A methionine on one of the target's helices is the landmark of this site, with side chains from the binder's CDR1 and CDR3 loops gathered around it. The target is a DUF1835 domain-containing protein from Paenibacillaceae, possibly one domain of it, and the binder is a nanobody. Structures here are modeled rather than measured, so every effect on binding is a prediction.

Target sequence: MLHIVNGDSVAEKLRQGIVQGDVLVWREAYPHGPVFLDPAAGGNRDIRARYLEQTMGIPYQEYLRNSEEQEKTLAGFHQYEEIILWFEHDLFDQTMLCFLLDWFSKQDLSKTKLSLLCIGEYPGIEPFRGLGQLSLEQMETLSGTWKSIGAQELELGQAFWQAYTSGAPELLQQLLSRDTSALPFAQEAFRLHLSRFPSII

Starting nanobody: QVQLVESGGGLVQAGGSLRLSCAASGITLNPFDNAWYRQDPGKQRALVARIDIFGRLDYDDSVKGRFTISRDNAKNTVHLQMNSLKPEDTAVYYCNAGNDNWGRNYWGQGTQVTVSS

The two are predicted to dock like this:
């Protein structure tokens, strides 16, 4: 089993024995800087690496190495019977989710089950900011609660990723007029994106 | 080289006010959650106030209504306005800039706040 997570806080807790299998932190935050339909193509990694070094203090070579390593791990997905995506309701996590859904939509998933744990709330926590707020005991209650990703989720995630990376806000607006219930948090997240940035590129 | 530098600490009488400032170099603050933590003698650092990348605010219950966190993107600074100070507010205060997606967590050196009765 492979668990793909949004950051170190979730990964550290999962590695304490709450779940079985390997843990991959998807080390990205696509709303930070220029984004591309295929982040690995051409010089796209270099463009992001320069931006992130200047703004986030992430060394250029560290980003390149980490980006290549996590993509190699992702490309090895077929060795796993099940993959669990752990993401939250915000724009940063929804763009990571849509990237992964687009990527997986192009793969042979006949031997690998894809599932999603995506929450926007947890009983007794108000306001809920993310999985990092959860104690180890609270995080354990989420184990096994994930839901299968099917063709509807894959198609919708692909559509959002393509529209998001296109730099054309009207494409996102068109998607937001569709039934997006297969990805229940995408509607609010991408509306927030449209309100923040007149241009994606 | 990333640096966070706190200023504005010092000695103040109970009921008084202080404004803590944190200046960042080597990063821009707005892609980070920015926070103030405090450390009491013999204890672990505890969250006092946070402003996230979306501008959402979190405060420890003991400071709600008295402290206000804010961010100045033009100056690349984060601030903590501390009003109605109490002796129990005495601690070392640390500026923090964190981003869990990138595994980055930067800390200042701390500034002492002392509230006398």
């Amino acid at each position: 089993m492979l668990h793909i997570v949004n950051g170190d806080s979730v990964a550290e807790k999962l590695r304490q024995g709450i779940v079985q299998g390997d843990v991959l932190v998807w080390r990205e935050a696509y709303p930070h800087g220029p984004v591309f339909l295929d982040p690995a193509a051409g010089g796209n990694r270099d463009i992001r690496a320069r931006y992130l070094e200047q703004t986030m203090g992430i060394p250029y070579q560290e980003y390149l190495r980490n980006s290549e390593e996590q993509e190699k791990t992702l490309a090895g997905f077929h060795q796993y019977e099940e993959i669990i995506l752990w993401f939250e309701h915000d724009l940063f996590d929804q763009t990571m989710l849509c990237f992964l859904l687009d990527w997986f939509s192009k793969q042979d998933l006949s031997k690998t089950k894809l599932s999603l744990l995506c929450i926007g709330e947890y009983p007794g926590i108000e306001p809920f900011r993310g999985l990092g707020q959860l104690s180890l005991e609270q995080m354990e209650t989420l184990s096994g609660t994930w839901k299968s990703i099917g063709a509807q989720e894959l198609e919708l995630g692909q559509a959002f990723w393509q529209a998001y990376t296109s730099g054309a806000p009207e494409l996102l607006q068109q998607l937001l007029s569709r039934d997006t219930s297969a990805l229940p948090f995408a509607q609010e997240a991408f509306r927030l994106h449209l309100s923040r940035f007149p241009s994606i590129i | 080289q990333v640096q966070l530098v706190e200023s504005g600490g010092g000695l103040v009488q109970a009921g008084g006010s202080l404004r803590l400032s944190c200046a960042a170099s080597g990063i821009t603050l707005n892609p980070f959650d920015n926070a103030w933590y405090r450390q009491d003698p013999g204890k672990q650092r505890a969250l006092v106030a946070r402003i996230d990348i979306f501008g959402r605010l979190d405060y420890d219950d003991s400071v709600k209504g008295r402290f206000t966190i804010s961010r100045d993107n033009a100056k690349n600074t984060v601030h903590l306005q501390m009003n109605s100070l109490k002796p129990e507010d005495t601690a070392v205060y640390y500026c923090n800039a964190g981003n869990d997606n990138w595994g980055r967590n930067y800390w200042g050196q701390g500034t002492q706040v002392t509230v006398s009765s």

Numbering runs sequentially along each chain, not by an antibody scheme. The methionine is target Met56.

Q: What happens with isoleucine in place of binder Thr28 and tyrosine in place of Trp102? Thr28 hydrogen-bonds to target Thr55. Trp102 lies against target Arg27, Glu28, Ala29, Leu52, Met56, Ile58 and Tyr63 and bonds to His32.

A: The pair is expected to help and is carried forward. Ile28 keeps the backbone bond to target Thr55 and packs against it. Tyr102 gives up target His32 and Tyr63 but hydrogen-bonds to Glu28, Arg48 and the Ala29 backbone, plausibly suiting a partly polar pocket. This candidate cannot divide the credit.

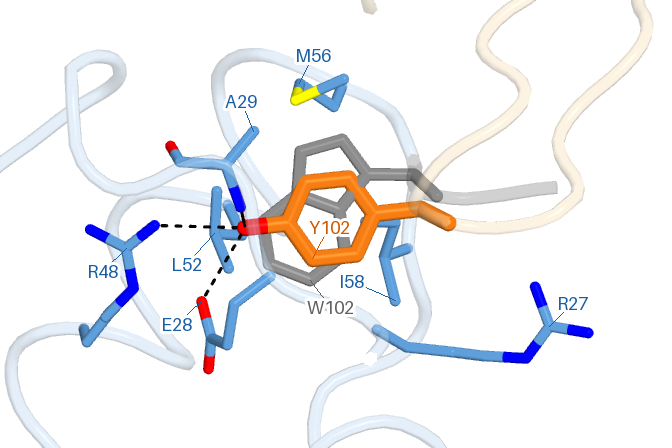
Tyrosine in place of Trp102 near target Glu28, Ala29 and Arg48, with the old side chain gray, the new orange and target residues blue. Each close-up shows one of several predicted models, with close polar atoms joined by dashes; only those that persist from model to model count as bonds in the text.

Q: How about tyrosine in place of binder Asn99 and serine in place of Asn101? Asn99 touches target Met56, while Asn101 rests on Ala29 and bonds to Asn6 and Arg27.

A: This candidate is far inferior by the score. No reliable binding pose emerges, so crowding by tyrosine or a serine too short to reach are only guesses.

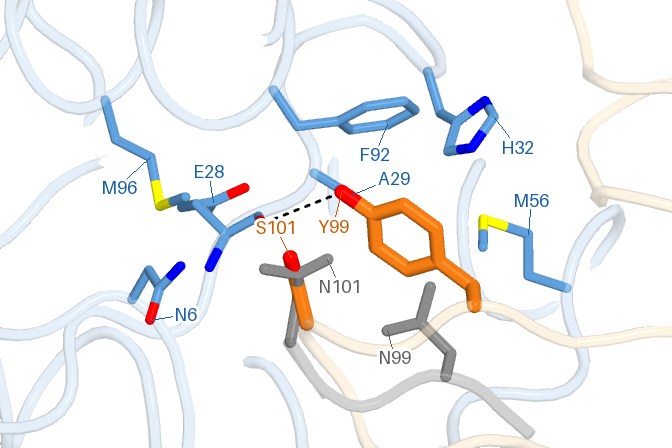
Tyrosine in place of Asn99 and serine in place of Asn101, near target Asn6, Ala29 and Met56.

Q: Suppose the binder takes threonine in place of Ile28 and methionine in place of Tyr106? Ile28 packs and bonds with target Thr55, and Tyr106 bonds to the backbone of target Met56 and Gly57.

A: These mutations are expected to hurt greatly. Thr28 keeps the backbone bond without the packing, and Met106, which has no hydroxyl, finds no lasting partner. Either loss could be responsible.

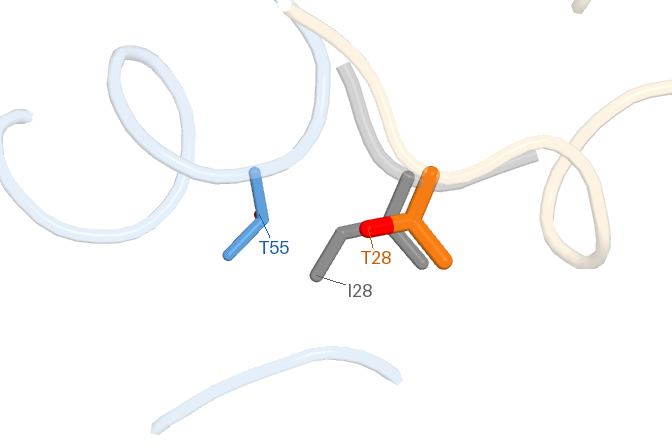
Threonine in place of Ile28, beside target Thr55.

Q: What of valine in place of binder Pro31 and asparagine in place of Asp100? Pro31 touches target His32 and Met56. Asp100 sits against target Gly7 and bonds to the backbone of Asp8 and Ser9, despite the nearby like charge.

A: By the score, the candidate falls far behind. Val31 keeps proline's contacts and adds a backbone bond to target His32, but Asn100 disengages. That casts suspicion on losing the carboxylate, since backbone NH groups at the start of a helix favor negative charge.

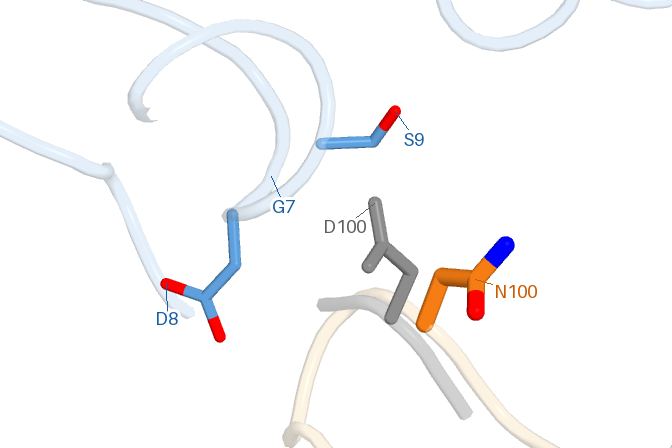
Asparagine in place of Asp100, near target Gly7, Asp8 and Ser9.

Q: Where do phenylalanine in place of binder Asn99 and tryptophan in place of Tyr102 lead? Asn99 touches target Met56, and Tyr102 fills the pocket beside it, bonding to Glu28, Ala29 and Arg48.

A: The result is far inferior by the score. Phe99 extends its reach to target Ala29, His32 and Phe92, but Trp102 lacks tyrosine's hydrogen bonds and leaves Ala29, Leu52 and Met56. The two large rings may compete for room.

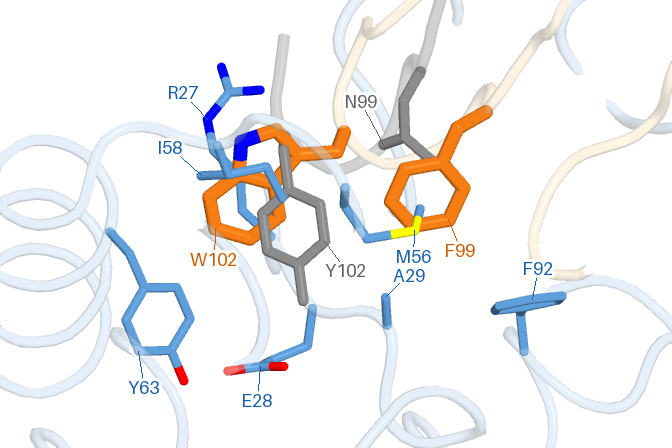
Phenylalanine in place of Asn99 and tryptophan in place of Tyr102, near target Ala29, Met56 and Phe92.

Q: What does proline in place of binder Ile28 do alone? The isoleucine packs on target Thr55 and shares a backbone hydrogen bond with it.

A: It is expected to hurt severely. Pro28 only grazes target Thr55, and binder Ile27 loses that contact too. Proline has no backbone NH to donate and constrains the loop, which probably explains the loss.

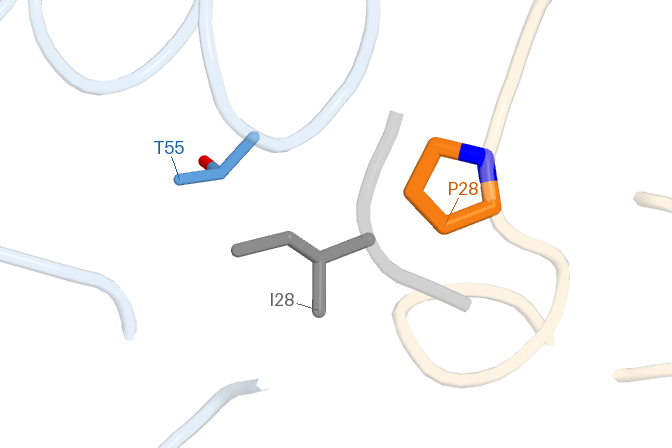
Proline in place of Ile28, beside target Thr55.

Q: And leucine in place of binder Asp58 with proline in place of Tyr106? Asp58 forms a salt bridge with target Arg129, while Tyr106 bonds to the backbone of target Met56 and Gly57.

A: The candidate is far inferior by the score, and its placement on the target is uncertain. Leucine cannot pair with a charge and proline has no hydroxyl, but neither can be singled out.

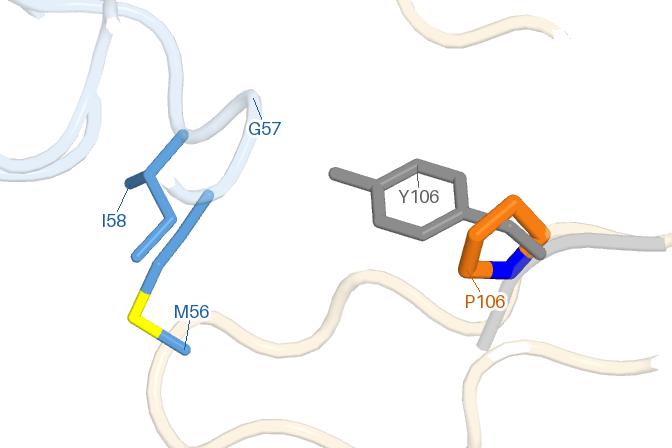
Proline in place of Tyr106, laid onto the earlier design's pose near target Met56, Gly57 and Ile58.

Q: How do leucine in place of binder Ile27 and serine in place of Asp100 fare? Ile27 touches target Thr55 and Met56, and Asp100 holds the stretch from target Gly7 to Ser9.

A: Together they are expected to hurt badly. Leu27 retains only target Met56, and Ser100 merely brushes Asp8 and Arg27. Like asparagine, serine lets go of the helix start, suggesting that the charge matters, although neither is tested alone.

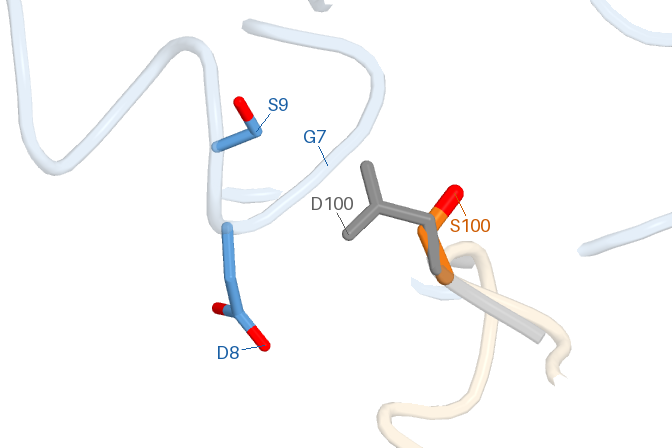
Serine in place of Asp100, near target Gly7, Asp8 and Ser9.

Q: What does isoleucine in place of binder Pro31 do alone? The proline rests against target His32 and Met56.

A: This mutation is expected to help, and it joins the best design so far. Ile31 keeps both contacts and also reaches target Thr55. A larger hydrophobic side chain probably covers this helix surface more fully.

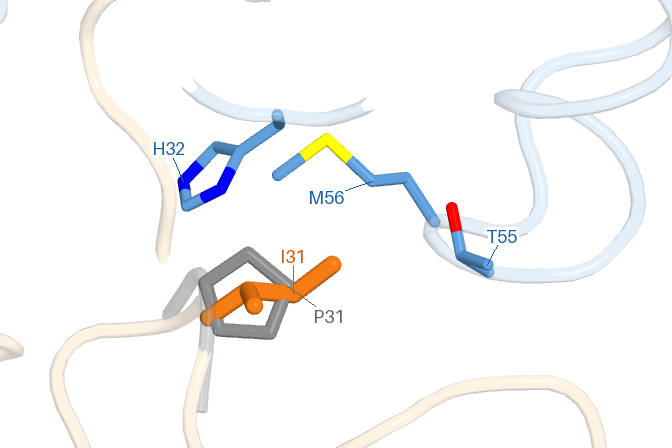
Isoleucine in place of Pro31, near target His32, Thr55 and Met56.

Q: Suppose we try phenylalanine in place of binder Asn99 and leucine in place of Arg104? Asn99 touches target Met56, while Arg104 lies on target Ile58 and forms a salt bridge with Glu62.

A: The candidate is inferior by the score. Phe99 again spreads to target Ala29, His32 and Phe92, and Leu104 trades the salt bridge for Met56. Meanwhile, binder Asp100 loses its hold on target Gly7 and Asp8, though it bonds to Ser9. That shift may offset the added packing.

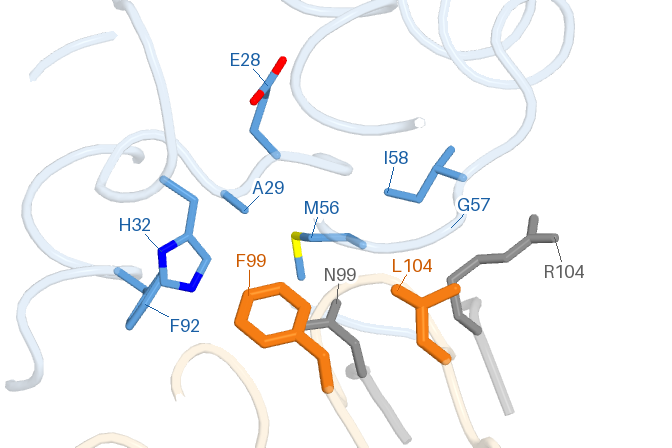
Phenylalanine in place of Asn99 and leucine in place of Arg104, near target Met56, Ile58 and Phe92.

Q: What about tryptophan in place of binder Tyr102 with leucine in place of Arg104? Tyr102 bonds to target Glu28, Ala29 and Arg48, and Arg104 contacts target Ile58 and Glu62.

A: This combination is expected to hurt. Leu104 packs on target Met56 and Ile58, and Trp102 keeps tyrosine's packing and adds Tyr63. However, the hydrogen bonds and salt bridge are gone, and packing apparently does not compensate.

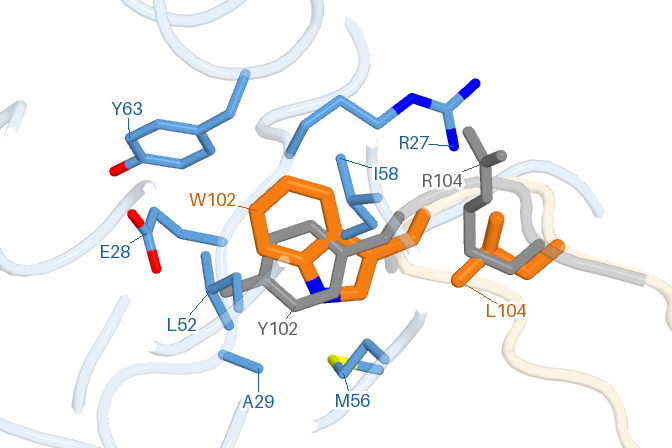
Tryptophan in place of Tyr102 and leucine in place of Arg104, near target Glu28, Met56 and Ile58.

Q: What does tryptophan in place of binder Tyr102 do by itself? The tyrosine packs on target Leu52, Met56 and Ile58 and bonds to Glu28, Ala29 and Arg48.

A: Alone, it is inferior by the score. Trp102 touches target Arg27, Ile58, Tyr63 and Asn66, without tyrosine's hydrogen bonds. This isolates the preference for tyrosine, whose smaller ring and hydroxyl seem to match the pocket better.

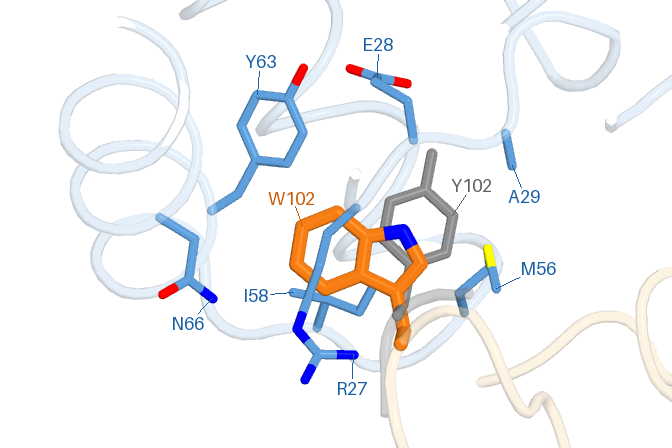
Tryptophan in place of Tyr102, near target Arg27, Ile58, Tyr63 and Asn66.

Q: Over in CDR2, what comes of tryptophan in place of binder Phe54? The phenylalanine packs against target Asp90 and Phe92.

A: The two are about level by the score, so Phe54 stays. Trp54 keeps target Phe92 and exchanges Asp90 for Leu192. This patch appears to accept either aromatic ring.

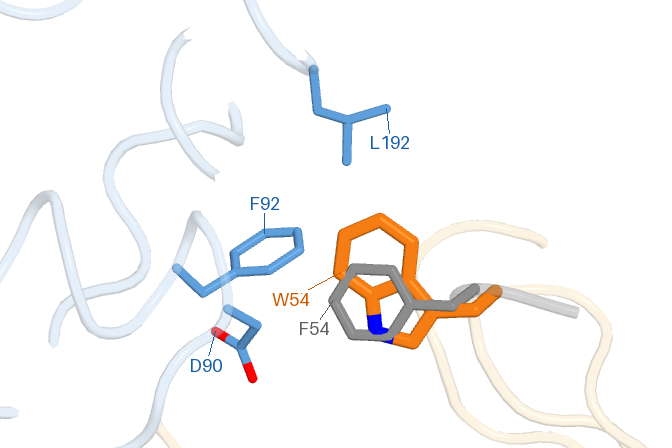
Tryptophan in place of Phe54, near target Asp90, Phe92 and Leu192.

Q: With Ile31 now present, how do phenylalanine in place of binder Asn99 and tryptophan in place of Tyr102 compare? Asn99 still touches target Met56, and Tyr102 bonds to Glu28, Ala29 and Arg48.

A: The pair is expected to hurt. Phe99 packs on target Ala29, Met56 and Phe92, while Trp102 sits as it does when introduced alone. Tryptophan could account for the decline, and phenylalanine brings no rescue.

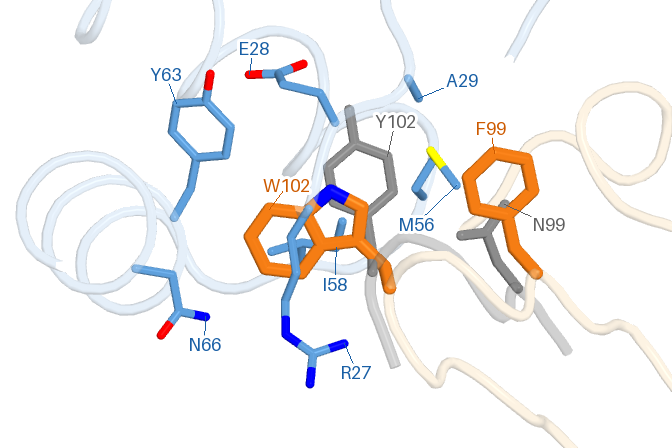
Phenylalanine in place of Asn99 and tryptophan in place of Tyr102, near target Ala29, Met56 and Tyr63.

Q: What follows from leucine in place of binder Gly26 and leucine in place of Ile27? Gly26 only skims target Glu53, Gln54, Thr55 and Gly57, while Ile27 packs on Thr55 and Met56.

A: The candidate is far inferior by the score, with no trustworthy pose. Glycine may permit a bend or close approach that leucine cannot, but the two mutations remain entangled.

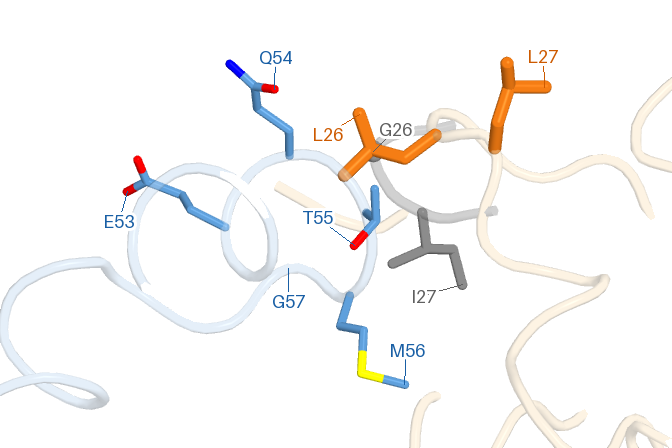
Leucine in place of both Gly26 and Ile27, laid onto the earlier design's pose near target Glu53 through Gly57.

Q: How about tyrosine in place of binder Ile31 and leucine in place of Arg104? Ile31 touches target His32, Thr55 and Met56, and Arg104 lies on target Ile58 and pairs with Glu62.

A: This candidate is superior by the score, and both mutations are kept. Tyr31 preserves isoleucine's contacts and adds packing and a hydrogen bond with target Tyr51. Leu104 covers target Met56 and Ile58. Because Leu104 also appears in inferior candidates, Tyr31 is the likelier contributor, but neither is isolated.

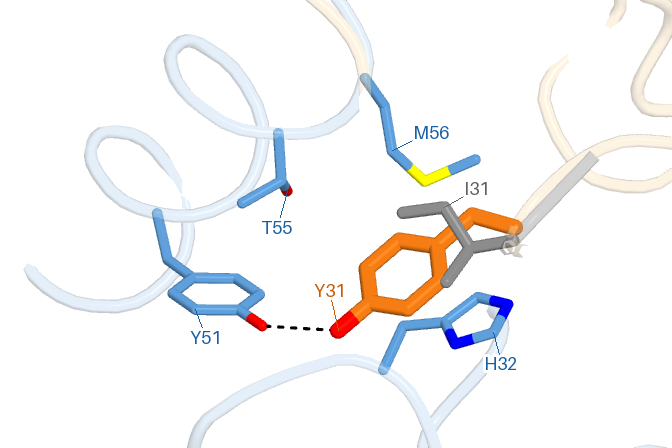
Tyrosine in place of Ile31, near target His32, Tyr51, Thr55 and Met56.

That candidate is the best overall, far superior to the start by the score and with a confidently modeled interface. It differs from the start by Ile28, Tyr31, Tyr102 and Leu104.

Final nanobody: QVQLVESGGGLVQAGGSLRLSCAASGIILNYFDNAWYRQDPGKQRALVARIDIFGRLDYDDSVKGRFTISRDNAKNTVHLQMNSLKPEDTAVYYCNAGNDNYGLNYWGQGTQVTVSS

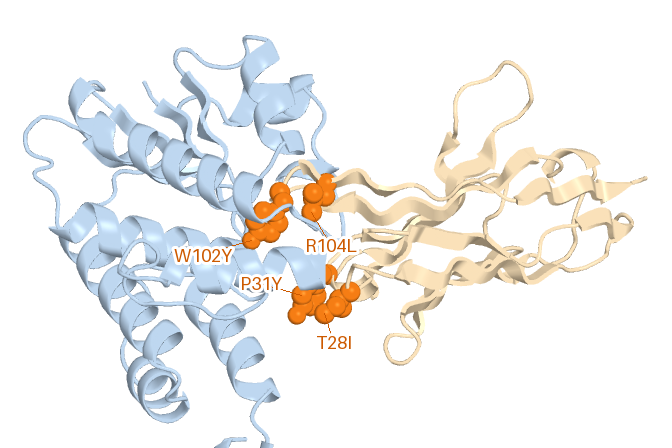
The whole final complex, with the target pale blue, the binder pale orange and side chains that differ from the start as orange spheres.

The predictions favor hydrophobic cover around target Thr55, Met56 and Ile58, supplied by binder Ile27, Ile28, Tyr31, Phe32 and Leu104. They also favor tyrosines that find hydrogen-bond partners: binder Tyr31 with target Tyr51, Tyr102 with target Glu28, Ala29 and Arg48, and Tyr106 with the backbone of target Met56 and Gly57. In CDR2, either phenylalanine or tryptophan at position 54 suits target Phe92.

The favored designs keep binder Asp100 at the helix start by target Asp8, Asp58 opposite target Arg129, Gly26, and the asparagines at 99 and 101, though this evidence comes from paired mutations. Aromatic rings at binder position 99 appear only in inferior candidates. The clearest things to avoid are proline at 28, which breaks the backbone bond to target Thr55, and tryptophan at 102, which gives up tyrosine's polar contacts.